Designing a minibinder against an RloB domain-containing protein

The target was an RloB domain-containing protein from Bacteroidales, and the sequence used may represent just one domain of it.

Target sequence: MRKARKNTVTRQVIHIVGEGLTELFYFSHLKKILGYRYSISPRLFENNSIEKIEKKIKELLDEDVFVICVFDADVSRRSDAENKKMVSFKKKYENNANVILCDSLQSIEYWFLLHFEDTCRHFQDSAATERALKQYLPTYDKTRKYLEKDKWVKEMLAGSKMDKACELAEKYKGRDSYSEIYKAIKKVSESLQ

Its binding site combined a largely hydrophobic helical surface, a neighbouring strand and loop, and a charged helical stretch. The starting design was a helical minibinder of 63 residues.

Starting sequence: QSESESEDEMTAERFMEFLRDIGFNFDDPEDREELIDFLRRLEKRSGDDDESAFIRRVRAMLQ

Modelled complex:
Amino acid sequence: MRKARKNTVTRQVIHIVGEGLTELFYFSHLKKILGYRYSISPRLFENNSIEKIEKKIKELLDEDVFVICVFDADVSRRSDAENKKMVSFKKKYENNANVILCDSLQSIEYWFLLHFEDTCRHFQDSAATERALKQYLPTYDKTRKYLEKDKWVKEMLAGSKMDKACELAEKYKGRDSYSEIYKAIKKVSESLQ
Amino acid sequence: QSESESEDEMTAERFMEFLRDIGFNFDDPEDREELIDFLRRLEKRSGDDDESAFIRRVRAMLQ
């Protein structure tokens, strides 16, 4: 029989690590609207350093929390060398039982776009993705003043939009545009049972 | 485009309350350092007087 000590270590704490204001407000609004249970660590990773992201993951794993790391893949803005580091980084954590890496190509706005549009077409950069999102959220803006309001998140949650976004994101795994954020949604919704 | 009922901007006070609601503990040195680092980066990117005032107020509330 295994020891009972494992049952005294609480594993229900999920930490979401994001890059900046967009992730902070999105997951905060989501938590409040849907009643999810997780903590959020606001990080502003100006240069999207893989080393900085990994440092934070290691710190959190030392605290015995489950880590969901949300970041922009940004392939078009990275050197070939940095993109190789990204591939190695993702491979290093792909089988870690306490980490889910949830990148979006080119950026999180593609995950938002999937709530409104069925597409996996190529976007040249995150600005192109944001422009496509603005066809559905015309006032969308990556400023604190816009993102702090929850209306844009409520619009993405209307009807079955997030369920559809999850379905499409899984369908378009490995395509010219992708988002792994549906894995985060599946994980946090399990905690509600 | 529909009529938007004006939601007041999140004040520094509401932002601090928001952070507390999502799990920040402002007495924890690690959490305080994360917020301070975030404010420093936001200030470096901002030339906007409104954001500077917001950042100043948040810093004052951390005292």

The binder's first two helices lay against the target's Leu21, Phe25, Ser28 and Ile40 to Leu44, while acidic residues on its first and third helices met the target's Arg144 and Lys145. All structures here, and all gains, losses and ties, were computed rather than measured.

1. The first trial put asparagine in place of Glu51, on the binder's third helix, where glutamate packed against the target's Arg144 and formed a salt bridge with it. Predicted affinity fell relative to the starting design, and no reliable bound arrangement emerged. Asparagine is shorter and uncharged, so losing the ion pair was a plausible cause.

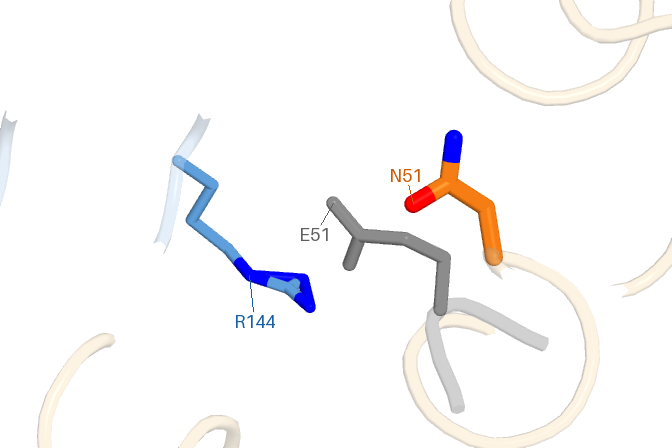
Asparagine in place of Glu51 near the target's Arg144, with the old side chain gray, the new one orange and the target blue. Here and below, any dashes link polar atoms that lie close in one sampled model; the text follows the consensus of the predictions, so the two can differ.

2. Next came tyrosine in place of Glu51, the same partner of the target's Arg144. This variant underperformed the starting design in silico, and its placement was uncertain. An aromatic ring can stack against arginine, but here it apparently could not stand in for a negative charge.

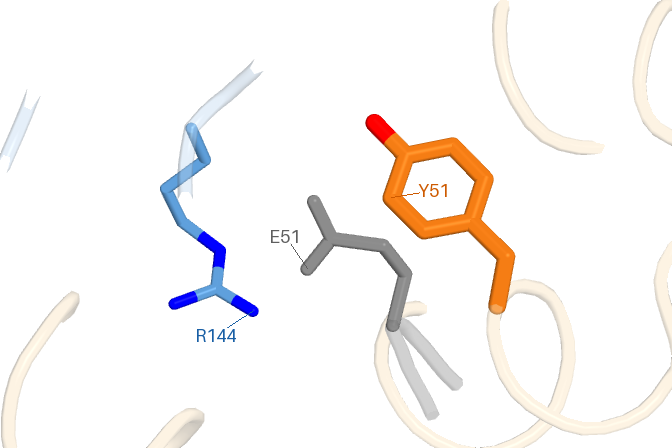
Tyrosine in place of Glu51, with the target's Arg144.

3. Lysine in place of Glu7 reversed a charge on the first helix, at a residue that rested against the target's Lys149. Predicted binding was about the same, and the substitution was not kept. The lysine found no lasting partner and the binder shifted, its Glu34 trading a salt bridge with the target's Arg43 for a backbone hydrogen bond to the target's Leu44. The original contact seemed dispensable.

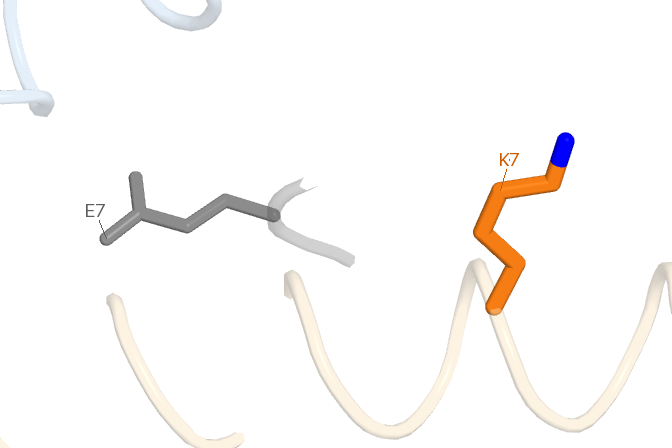
Lysine in place of Glu7, with the old binder laid onto the new pose and no target residue near enough to draw.

4. Three substitutions came together: leucine in place of Phe18, proline in place of Glu34 and glutamate in place of Asp48. Phe18, on the first helix, lay against the target's Phe25 and Ser28; Glu34, on the second, paired with its Arg43; and Asp48, in a loop, grazed its Lys145. The variant was less likely to bind, by the model, which could not place it confidently. Proline removes the charge and tends to disrupt helices, making it a suspect, but the effects could not be separated.

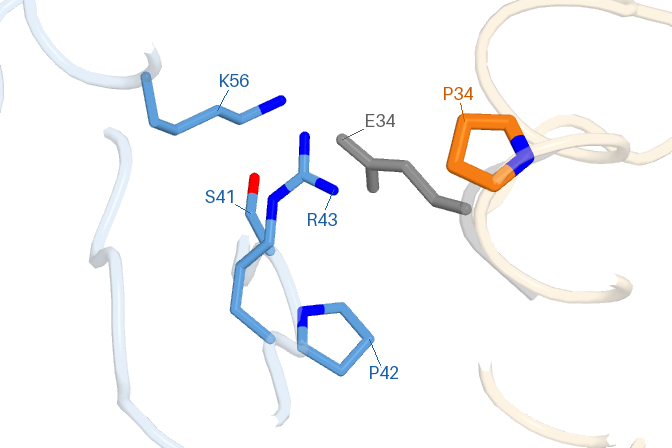
Proline in place of Glu34, with the variant laid onto the earlier design's pose beside the target's Ser41, Pro42, Arg43 and Lys56.

5. Tyrosine in place of Asp50 altered a third-helix residue that formed a salt bridge with the target's Lys145. Predicted binding was weaker, with no dependable pose. A bulky, neutral ring probably suited this positive patch poorly. The starting design remained the best design so far.

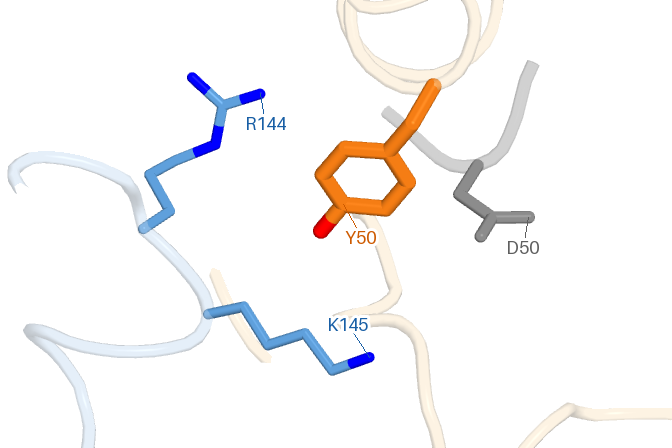
Tyrosine in place of Asp50, with the target's Arg144 and Lys145.

6. This trial tested methionine in place of Phe18, whose ring lay against the target's Phe25 and Ser28. Predicted affinity rose, and the variant became the best design so far. Methionine kept those contacts and also reached the target's Leu24, while the binder's Ile22 gained a backbone-to-backbone hydrogen bond with the target's Ile40. A flexible hydrophobic chain may have fitted better than a rigid ring, letting the helix settle against the strand.

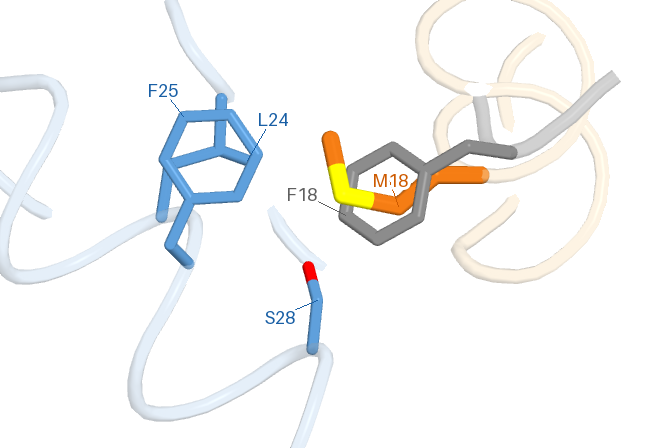
Methionine in place of Phe18, with the target's Leu24, Phe25 and Ser28.

7. Aspartate in place of Glu51 shortened the acidic side chain that packed and paired with the target's Arg144. Predicted affinity was essentially unchanged, and glutamate stayed. Aspartate lost the packing but preserved the salt bridge. Together with the asparagine and tyrosine results, this suggested that charge mattered more than length at this stage.

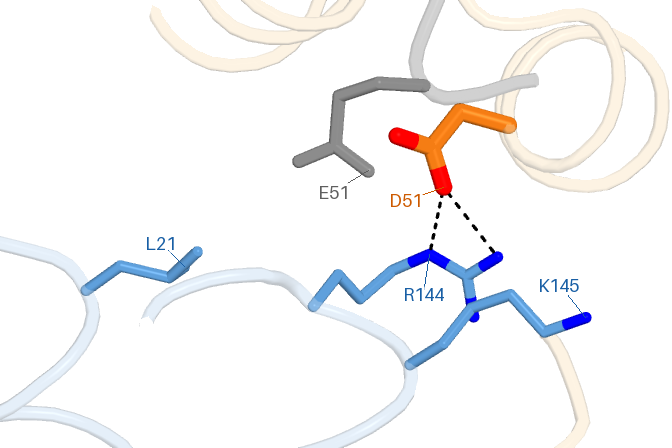
Aspartate in place of Glu51, with the target's Leu21, Arg144 and Lys145.

8. Tryptophan in place of Phe54 enlarged a third-helix ring that lay against the target's Arg144. The variant outperformed the best design so far in silico and replaced it. Tryptophan met the same arginine, and its broader, electron-rich ring probably offered a better surface for the positive side chain. Nearby, the binder's Glu9 took over from Asp50 in pairing with the target's Lys145.

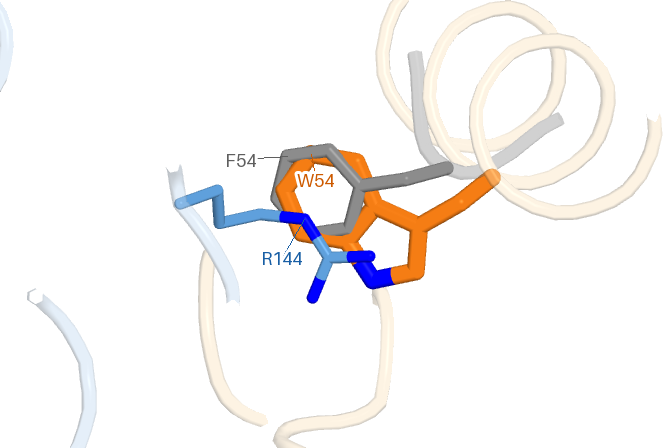
Tryptophan in place of Phe54, with the target's Arg144.

9. This trial combined methionine in place of Leu19, glutamate in place of Asp37 and phenylalanine in place of Ile55, one on each helix. None of the old residues touched the target consistently. Predicted binding was stronger, and all three substitutions were carried forward. Met19 reached the target's Leu24 and Pro42, and Phe55 settled against its Leu21 and Arg144, while Glu37 made no lasting contact. The added hydrophobic packing was a likely explanation, though no single substitution could be credited.

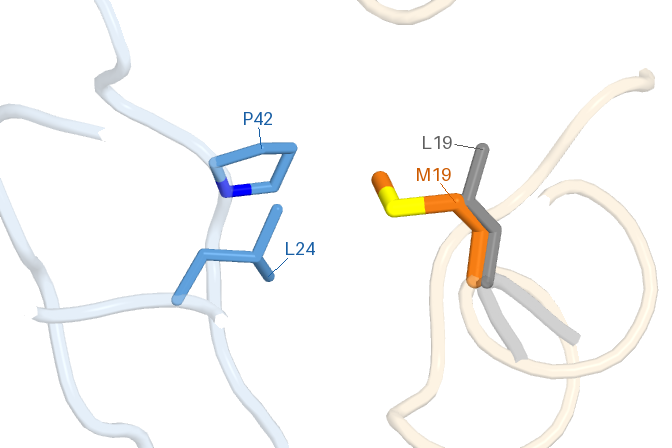
Methionine in place of Leu19, with the target's Leu24 and Pro42.

10. Alanine in place of Thr11 trimmed a first-helix residue that had no stable contact with the target. By the model, this variant was more likely to bind, and it became the best design so far. Alanine only brushed the target's Arg144 and Glu148, but the binder shifted. Its Asp8 and Arg14 formed salt bridges with those residues, respectively, its Glu51 reached the target's Thr143, and its Met10 lost contact with the target's Phe25 and Glu148. The small, helix-favouring side chain may have helped indirectly by allowing this repositioning.

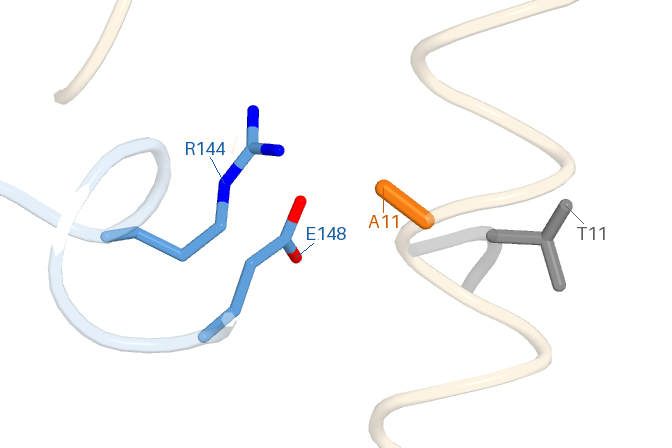
Alanine in place of Thr11, with the target's Arg144 and Glu148.

11. Aspartate in place of Glu51 was tried again. By now the glutamate packed against the target's Thr143 and Arg144 and hydrogen-bonded to the backbone of Arg144. Predicted affinity fell, so glutamate was retained. Aspartate formed a salt bridge with Arg144 but lacked those other contacts, and the binder's Phe55 lost its hold on the target's Leu21 and Arg144. The new pose apparently needed glutamate's reach, showing how a substitution's effect can depend on its surroundings.

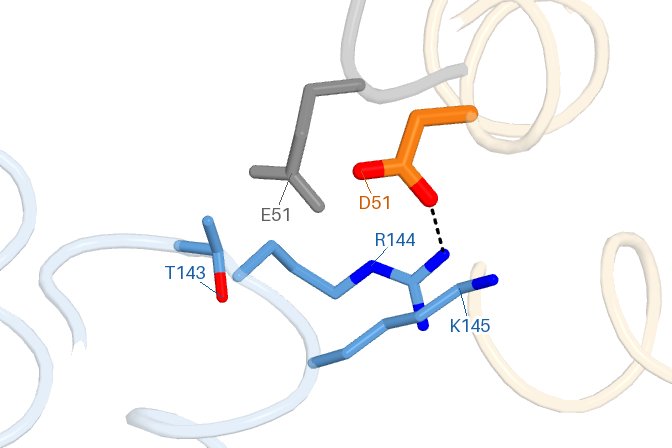
Aspartate in place of Glu51, with the target's Thr143, Arg144 and Lys145.

12. Glutamine in place of Phe24 changed a binder loop residue that had initially touched the target's Pro42 but no longer made a consistent contact. The variant underperformed in silico and was dropped. Glutamine did hydrogen-bond to the backbone of the target's Ile40, so the contacts did not explain the decline. Perhaps the ring had supported the binder's own fold.

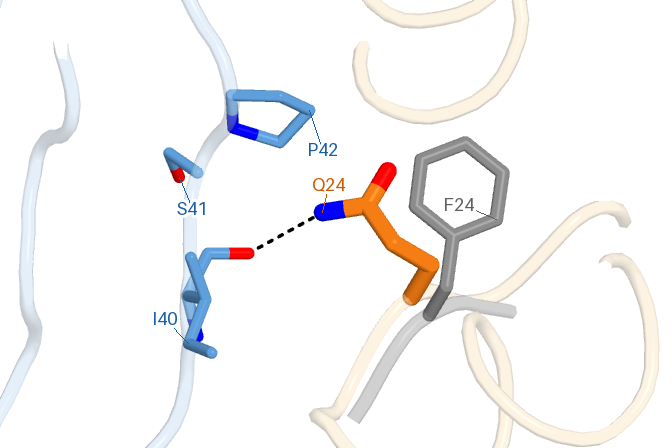
Glutamine in place of Phe24, with the target's Ile40, Ser41 and Pro42.

13. Leucine in place of Trp54 removed the ring lying against the target's Arg144. Predicted binding was far weaker, no convincing complex emerged, and tryptophan stayed. The order of tryptophan, then phenylalanine, with leucine faring badly, suggested that this arginine favoured a broad aromatic face over hydrophobicity alone.

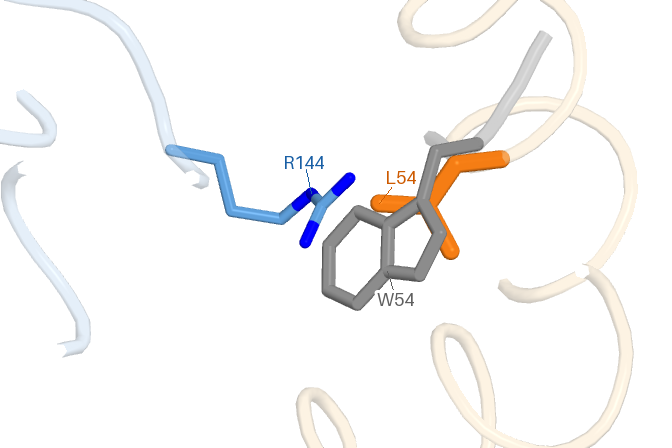
Leucine in place of Trp54, with the target's Arg144.

14. Alanine in place of Arg45 shortened a second-helix residue that only skimmed the target's Leu44 and Phe45. The variant performed about equally in silico and was not adopted. Alanine made no lasting contact, and the binder's Phe24 replaced Met19 against the target's Pro42. The arginine probably contributed little at this edge.

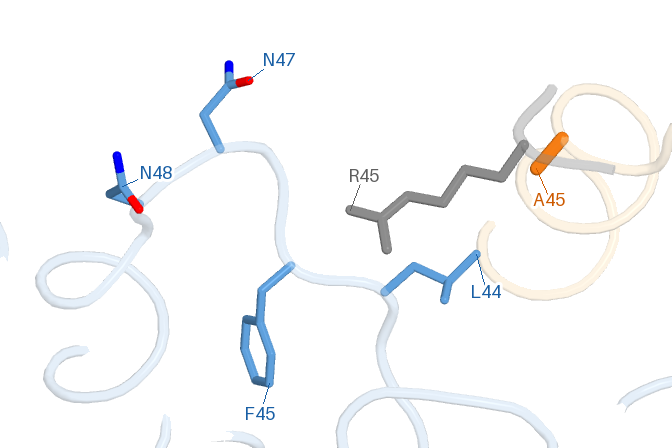
Alanine in place of Arg45, with the target's Leu44, Phe45, Asn47 and Asn48.

15. Glutamate in place of Phe55 put a charge where the ring packed against the target's Leu21 and Arg144. The variant was far less likely to bind, by the model, and had no well-defined pose. Although glutamate can pair with arginine, removing the hydrophobic surface and setting a charge against leucine probably cost much more.

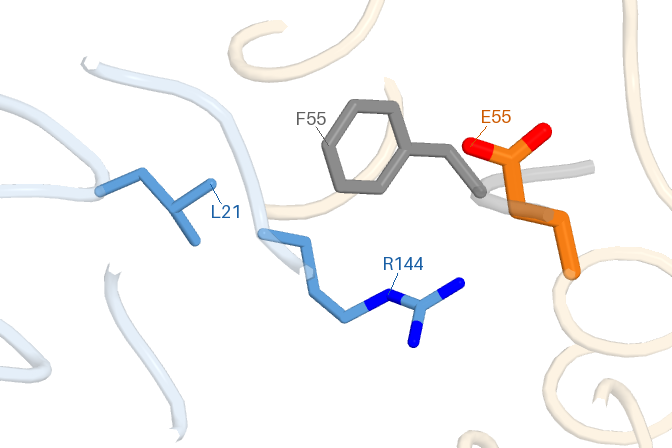
Glutamate in place of Phe55, with the variant laid onto the earlier design's pose beside the target's Leu21 and Arg144.

The best design overall came from trial 10 and carried Ala11, Met18, Met19, Glu37, Trp54 and Phe55. Its predicted binding was far stronger than that of the starting design, and its interface was modelled with confidence.

Final sequence: QSESESEDEMAAERFMEMMRDIGFNFDDPEDREELIEFLRRLEKRSGDDDESAWFRRVRAMLQ

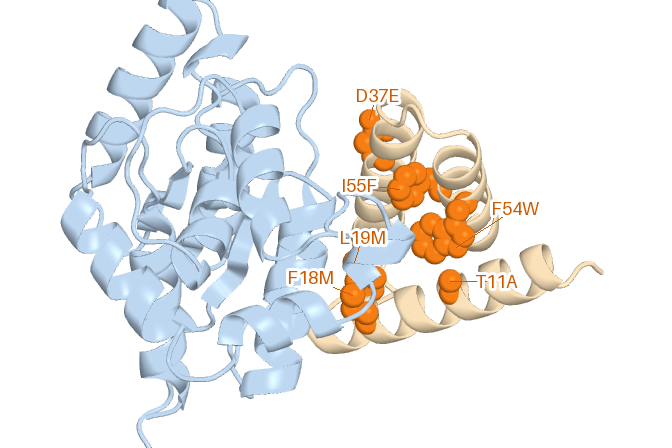
The final complex, with the target pale blue, the binder pale orange and side chains that differ from the start as orange spheres.

The predictions favoured broad hydrophobic coverage of this target. The binder's Phe15, Met18, Met19 and Ile22 covered the target's Leu24, Phe25, Ser28, Ile40 and Pro42, with flexible methionine preferred to phenylalanine at position 18. The binder's Phe38 and Leu42, never varied, covered the target's Leu21 and Leu44. Around the target's Arg144, the model preferred a large aromatic at binder position 54, a hydrophobic ring at 55, glutamate's charge and reach at 51, and a small residue at 11. Salt bridges bordered this packing, joining the binder's Asp8, Arg14, Glu34 and Arg41 to the target's Arg144, Glu148, Arg43 and Lys56, and Glu46, in that order. The changes to avoid, by the model, were neutralising or shortening the binder's Glu51, putting tyrosine at 50 or glutamine at 24, and above all replacing the rings at 54 and 55 with leucine and glutamate, respectively.